The binder covers a largely hydrophobic stretch of β-strands, bordered by loops and charged side chains, on an MBL fold metallo-hydrolase from Acinetobacter. Every structure and binding outcome described here is a computational prediction, not a measurement.

The target sequence is MLKYLLKAPEAGWAAASPAQATVENLKIRYLGTAGFILSDQHRTVVLDPFISRPSLWQTFTQPLLSDPALVKRYISKADEVLIGHAHYDHILDAPEVCKQTGARLIGSQATLMYGRSAGLSEQQMLETKGRETIDCGKWQVVGLPSIHGKALFGRVPLPGDMTTPPPYPPKFHHLRHGQVFNWWIHTGKLSVVHIDSADFIRIAVKPRGLARGYKAA

The starting design, an 89-residue minibinder, is MALILIHVKFENGPIRIYVPVVIDKGDDILETLEELAEVLEEVTGIKLKVEQKDNIVTLTSSDNPNLELKIDTKTGKVVSSKGFTVIIV

Predicted structure:
């Protein structure tokens, strides 16, 4: 039960083929929670990779570790990793993806603080304040500050920012959400808007209502 | 579980906008469409609202009466779409 509350790819998702679609040569693959891979012949962009998926017991009692073999199994290539917010269920595996693929980590100050604690160089990271256009090869990306992140009046778990690198490996409470972004991604032919899902955050705030989140088949 | 891709056709641009939306058993469809409406309003500037009547959740716009998306919360099926193209994967 507890390990399924986090929608672990091996427990539920891997047993059913991951949801995937191709529109106008853009491949869209769902990784669970708020995680996606967007790719075409020019670029591969990963959003909120959460593959390792510790159980709730491990999450609350132990430092959080990426599983390099799982990350490699599900994410073999990436040019950029975009992080909507720096809670563990969005950001945990981002540094490992970046280490394995050479991808650039893009996000808020909080996102970059975790990247620093994980050992990513400044050359491999880019902070955005939002609404600026970021060139990603032939693609362009804009971080849209999320209204959801401000509207919850302290109902969001683990609020606040990270202004210094957290411990590494972190415990879940070291990872604060920071600035929340939805991502507006332009491939030249089409746009994708990634909603940095509030459903999982709301699940964490409502312990008895955890069934509202994403559920593996 | 369904990956729903919403192709939005707006008068202010030729660029197609796709929003990946994951709907799973037990998901709150009203909340999902409220999030969709908020992000689409930010991207497009078009005012969107979401209402639920019985088990039907409806996304509409006061700015564009030709925009409508209706989803049955009991079945998860799209019962009406105007100005939206829904692709179910």
């Amino acid at each position: 039960m507890l390990k399924y509350l986090l929608k672990a790819p091996e427990a539920g998702w891997a047993a059913a083929s991951p949801a995937q679609a191709t529109v106008e040569n853009l491949k869209i693959r769902y990784l669970g929670t708020a995680g996606f891979i967007l790719s075409d012949q020019h670029r591969t962009v990963v959003l909120d990779p959460f593959i390792s998926r510790p159980s709730l017991w491990q999450t609350f009692t132990q430092p959080l570790l990426s599983d390099p073999a799982l990350v490699k199994r599900y994410i073999s290539k990436a040019d950029e990793v975009l992080i909507g917010h720096a809670h563990y269920d969005h950001i945990l595996d981002a540094p490992e993806v970046c280490k394995q693929t050479g991808a650039r980590l893009i996000g808020s100050q909080a996102t970059l603080m975790y990247g620093r604690s994980a050992g990513l160089s400044e050359q491999q990271m880019l902070e955005t304040k939002g609404r600026e256009t970021i060139d990603c090869g032939k693609w362009q990306v804009v971080g849209l500050p999320s209204i959801h992140g401000k509207a919850l009046f302290g109902r969001v778990p683990l609020p606040g920012d990270m202004t210094t690198p957290p411990p590494y490996p972190p415990k879940f409470h070291h990872l604060r959400h920071g600035q929340v972004f939805n991502w507006w991604i332009h491939t030249g032919k089409l746009s994708v808007v990634h909603i940095d899902s509030a459903d999982f955050i709301r699940i964490a705030v409502k312990p008895r209502g955890l069934a509202r989140g994403y559920k593996a088949a | 579980m369904a990956l729903i891709l919403i192709h939005v056709k707006f008068e202010n641009g030729p660029i197609r906008i796709y929003v990946p939306v994951v709907i799973d058993k037990g998901d709150d469809i009203l909340e999902t469409l409220e999030e969709l409406a908020e992000v689409l309003e930010e991207v497009t500037g078009i005012k969107l609202k979401v209402e639920q009547k019985d088990n039907i959740v409806t996304l509409t716009s006061s700015d564009n009466p030709n925009l409508e998306l209706k989803i049955d919360t009991k079945t998860g099926k799209v019962v009406s779409s105007k100005g939206f193209t829904v692709i179910i994967v």

The binder's second strand pairs with the target backbone at S191 and V193, while its first strand and first helix supply side chains on either flank. Mutations always refer to binder positions, and the starting design is the initial running best.

The first variant combines L to I at position 5, R to T at position 16 and V to D at position 22; predicted binding drops sharply. Originally, these residues respectively touch target I28, form a salt bridge with target E24 and rest on target Y30. The variant cannot be placed reliably. A carboxylate facing an aromatic ring is a plausible cost, though not an isolated one.

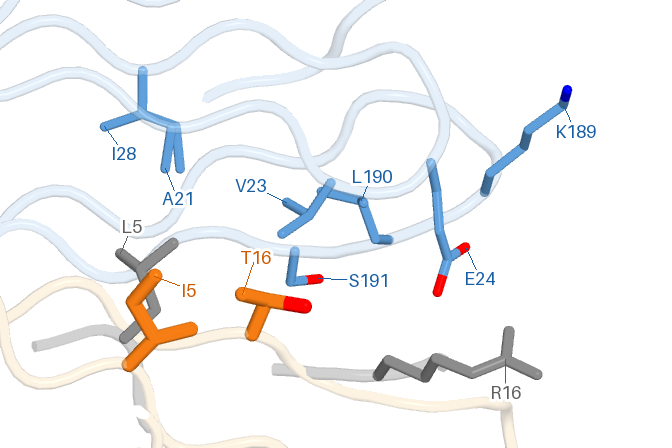
R to T at position 16 and L to I at position 5, overlaid on the earlier pose near target E24 and I28, with old side chains gray, new ones orange and target residues blue. These views use one predicted model apiece and draw its polar contacts as dashes; the description keeps to bonds found in a majority of the models.

In the models, E to L at position 42 appears to compromise binding. The glutamate pairs with target R131 and lies against L144, whereas leucine only grazes target P145 in a shifted pose. This helix position seems to benefit from charge complementarity.

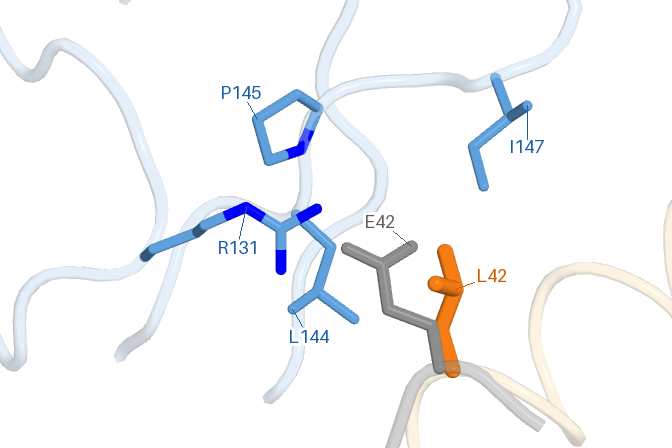
E to L at position 42, near target R131, L144 and P145.

Mutating I to G at position 15, Y to K at position 18 and D to S at position 24 yields a binder expected to grip far less firmly than the running best. No dependable pose emerges. Of the replaced residues, only the tyrosine has substantial contacts, lying on target V23 and L190 within the strand pairing, so a charge there is the likeliest cause.

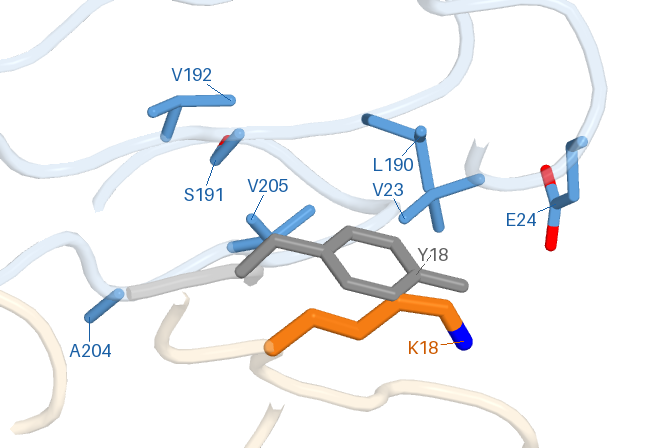
Y to K at position 18, near target V23, E24 and L190.

With A to K at position 2, I to K at position 15 and R to D at position 16, modelled binding rises, and this variant becomes the running best. The mutated residues do not explain why: K2 has no stable contact, K15 only brushes target S191, and D16 keeps its backbone bond to S191 but trades a salt bridge with target E24 for a like-charge approach. The shifted pose may help, bringing binder P14 onto target W184 and binder I17 onto target V193.

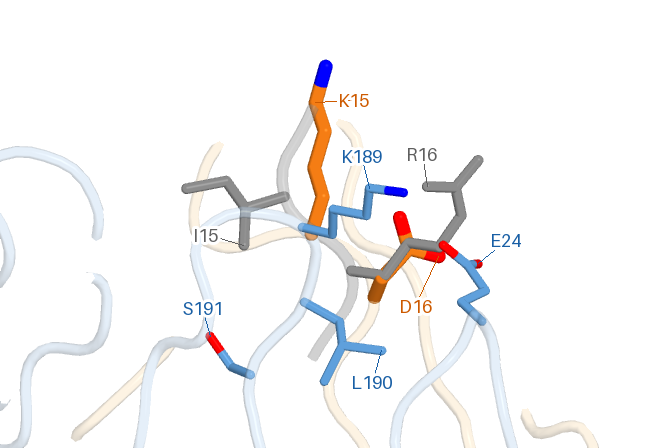
R to D at position 16 and I to K at position 15, near target E24 and S191.

The predictions suggest that P to M at position 14, K to W at position 25 and E to W at position 42 together weaken binding. Position 14 leaves target W184, while W25 reaches target P9 and W42 spreads over target R131, V142, L144 and W184. The salt bridge is again lost, and the added packing apparently fails to offset the losses.

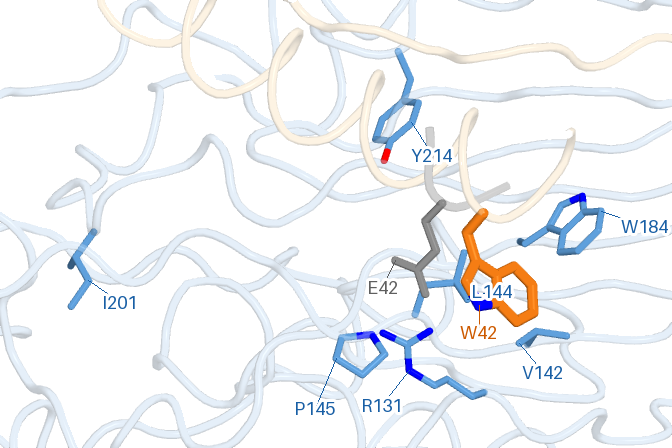
E to W at position 42, near target R131, V142, L144 and W184.

Combining I to L at position 17, Y to L at position 18 and V to D at position 22 gives a much looser predicted grip. The original residues cover target V193, V23, L190 and Y30; the variant has no trustworthy placement. Aspartate 22 has now accompanied this result twice, which casts suspicion on it without proving it responsible.

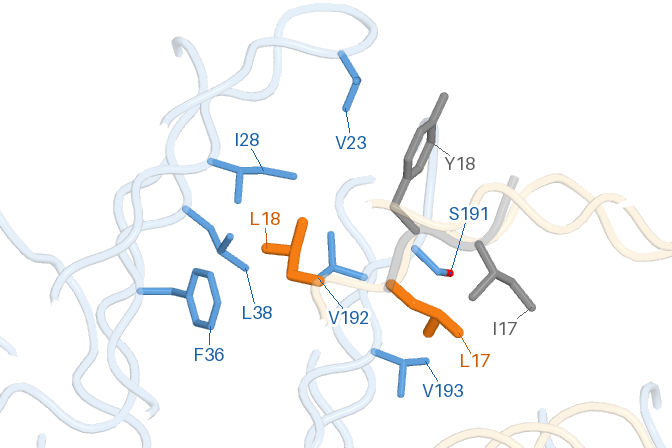
Y to L at position 18 and I to L at position 17, overlaid on the earlier pose near target V23 and V193.

The next variant carries L to W at position 5, Y to N at position 18 and P to F at position 20; computed binding falls steeply. N18 preserves its backbone bonds but abandons target V23 and L190. Both new aromatics reach target I28, and their bulk may drive the shift in which binder D16 loses its bond to target S191.

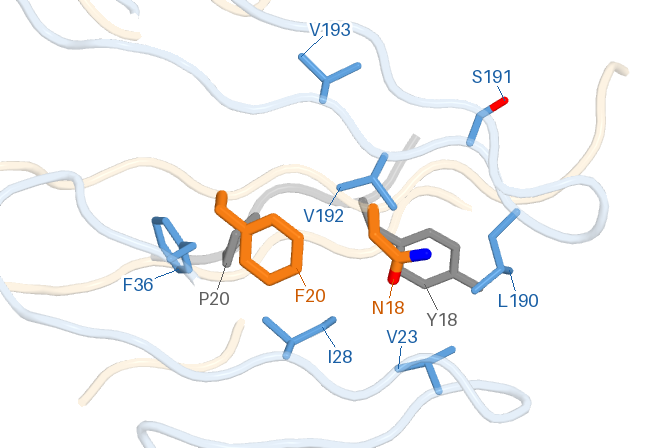
Y to N at position 18 and P to F at position 20, near target V23, I28 and V192.

In the models, E to Y at position 35 appears neutral, and it is not retained. Tyrosine keeps the contact with target I195, adds one with H148 and hydrogen-bonds to target S146 and N182. Binder P14 meanwhile leaves target W184, perhaps cancelling the gain.

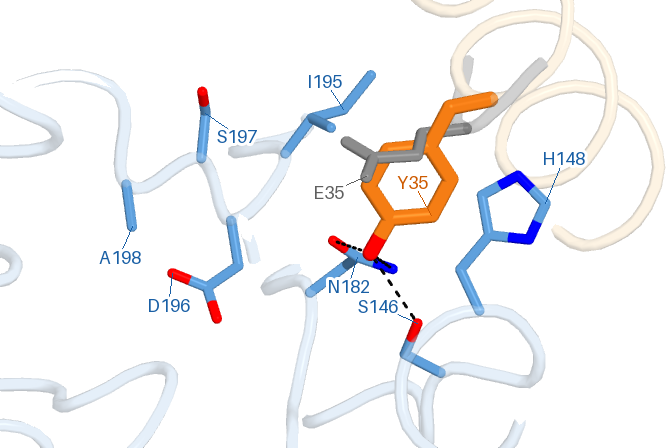
E to Y at position 35, near target S146, H148 and N182.

Mutating I to L at position 4, T to I at position 32 and I to V at position 88 yields a firmer predicted grip, and all three are carried forward. None touches the target consistently before or after, so the contacts offer no explanation. An effect on the binder's own packing is possible.

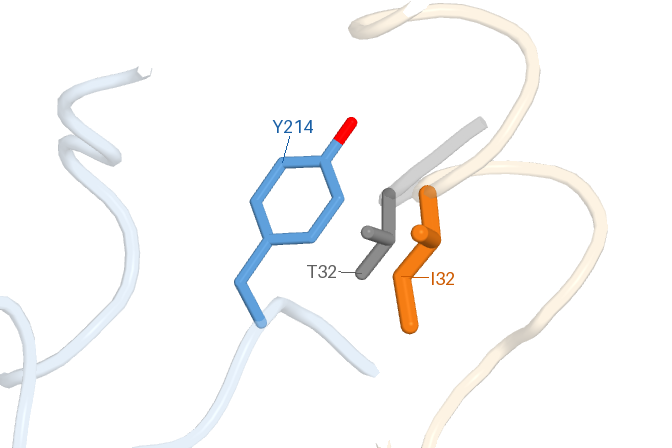
T to I at position 32, with target Y214.

With Y to L at position 18 alone, modelled binding rises, giving a new running best. Leucine retains the backbone bonds and the contacts with target V23 and L190, and also reaches I28. As the pose adjusts, binder K15 hydrogen-bonds to the backbone of target T187 and G188. A branched aliphatic side chain seems to suit this patch, implying that its earlier failure involved the accompanying mutations.

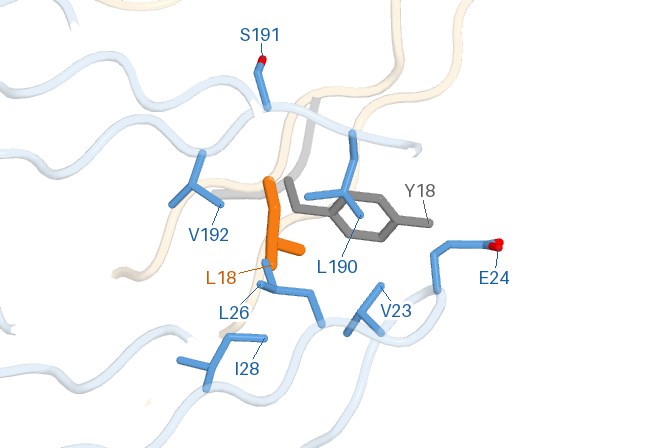
Y to L at position 18, near target V23, I28 and L190.

By prediction, D to T at position 16, L to S at position 18 and G to D at position 26 jointly compromise binding. The backbone bonds survive, but serine gives up target V23, I28 and L190, and position 26 loses a faint contact with target K206. Strand pairing probably needs hydrophobic support beside it.

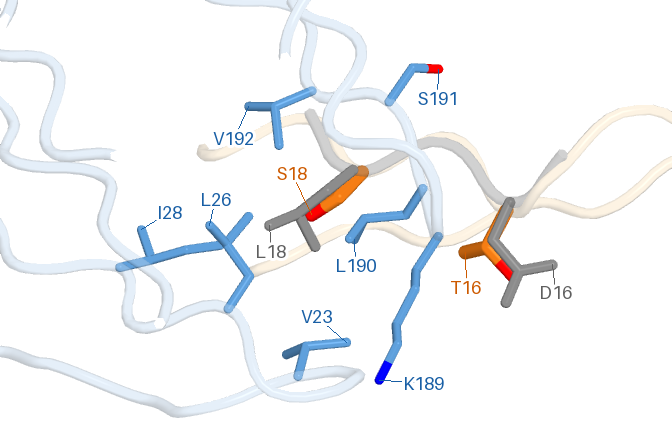
L to S at position 18 and D to T at position 16, near target V23, I28 and S191.

Introducing I to Y at position 17, P to I at position 20 and V to I at position 39 produces a binder expected to hold far less firmly. Local contacts actually grow: Y17 settles on target S191, I20 adds backbone bonds to target V193 and I195, and I39 reaches target N182. However, the pose moves and binder K15 loses its bonds to the target loop, which may outweigh these gains.

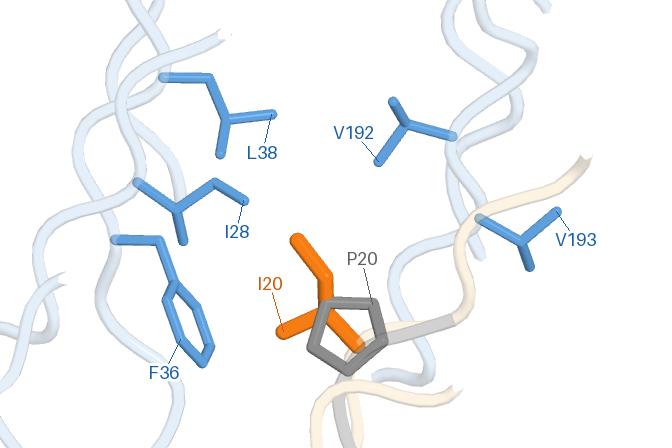
P to I at position 20, near target F36, V192 and V193.

Another variant has K to E at position 15, G to P at position 26 and V to T at position 39; predicted binding drops sharply. Position 15 exchanges its bonds to target T187 and G188 for one to H186. The more polar T39 bonds to target N182 but leaves I195, and binder D27, beside the new proline, loses its salt bridge with target K206. Any of these could contribute.

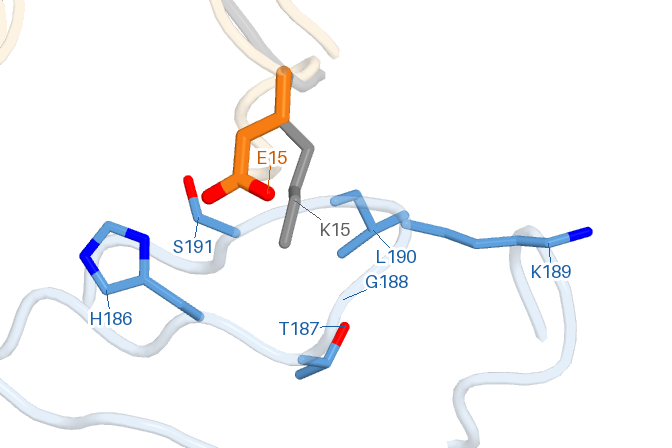
K to E at position 15, near target H186, T187 and G188.

In the models, E to P at position 11 appears to weaken binding. Neither residue makes a lasting target contact, yet the links from binder K15 to target G188 and from binder D27 to target K206 disappear. Proline may constrain the loop leading into K15.

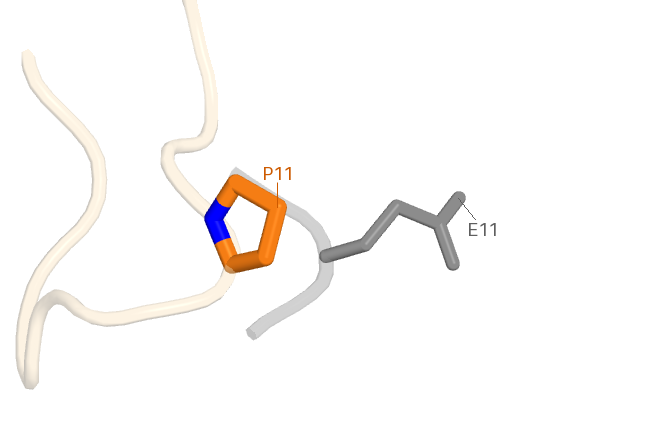
E to P at position 11, with no target residue close enough to draw.

Mutating K to F at position 15, D to A at position 16 and L to P at position 30 gives a far weaker computed grip. The binder sits differently, with F15 on target W184, S191 and V193 instead of the T187 loop, and A16 against target L190. Proline 30 lies off the interface but could disrupt the first helix.

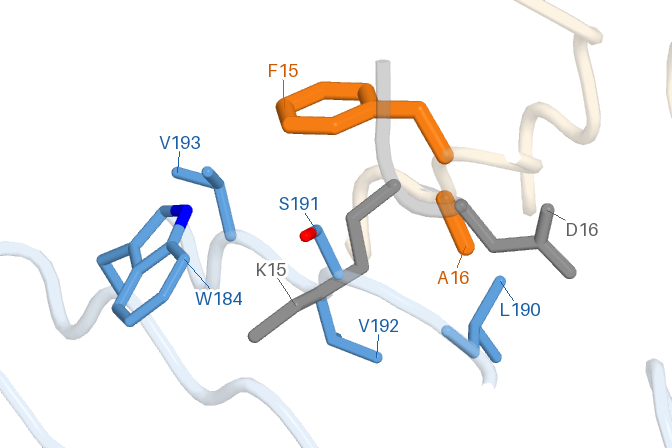
K to F at position 15 and D to A at position 16, near target W184 and L190, with the old binder overlaid on the new pose.

With Q to W at position 52, predicted binding holds steady, and the running best stands. Neither side chain engages the target consistently. The salt bridge from binder D27 to target K206 is lost, suggesting that it is dispensable.

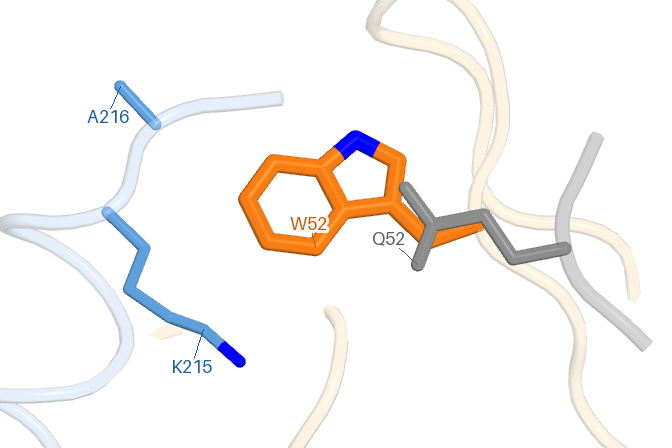
Q to W at position 52, with target K215 and A216.

The best design overall carries K2, L4, K15, D16, L18, I32 and V88. It is predicted to bind far better than the starting design, through a confidently modelled interface.

Its sequence is MKLLLIHVKFENGPKDILVPVVIDKGDDILEILEELAEVLEEVTGIKLKVEQKDNIVTLTSSDNPNLELKIDTKTGKVVSSKGFTVIVV

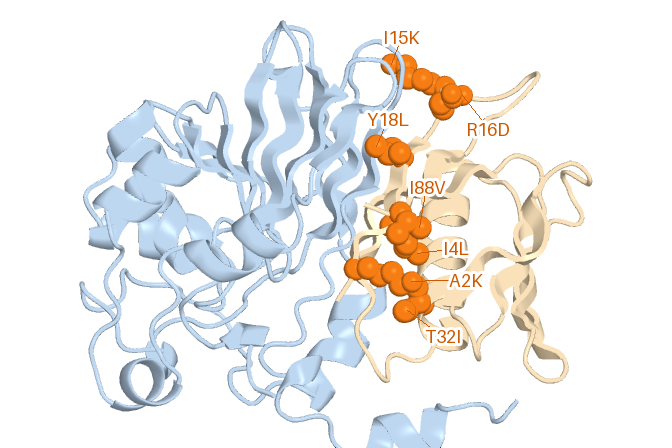
The final complex, with the target pale blue, the binder pale orange and side chains that differ from the start as orange spheres.

The predictions favor a binder that pairs its backbone with target S191 and V193 and supports that pairing with hydrophobic side chains. The clearest preferences are leucine at position 18, against target V23, I28 and L190, and glutamate at position 42, opposite target R131. Combined mutations point less directly to lysine at 15 for the target loop, proline at 20 on target F36 and V192, valine at 22 on target Y30, and valine at 39 on target V193 and I195. The models discourage charged or small polar residues at 18, aspartate at 22, larger residues at 20, and proline at 11 or possibly within the first helix. Extra contacts alone are a poor guide to predicted binding, particularly when they come at the expense of existing ones.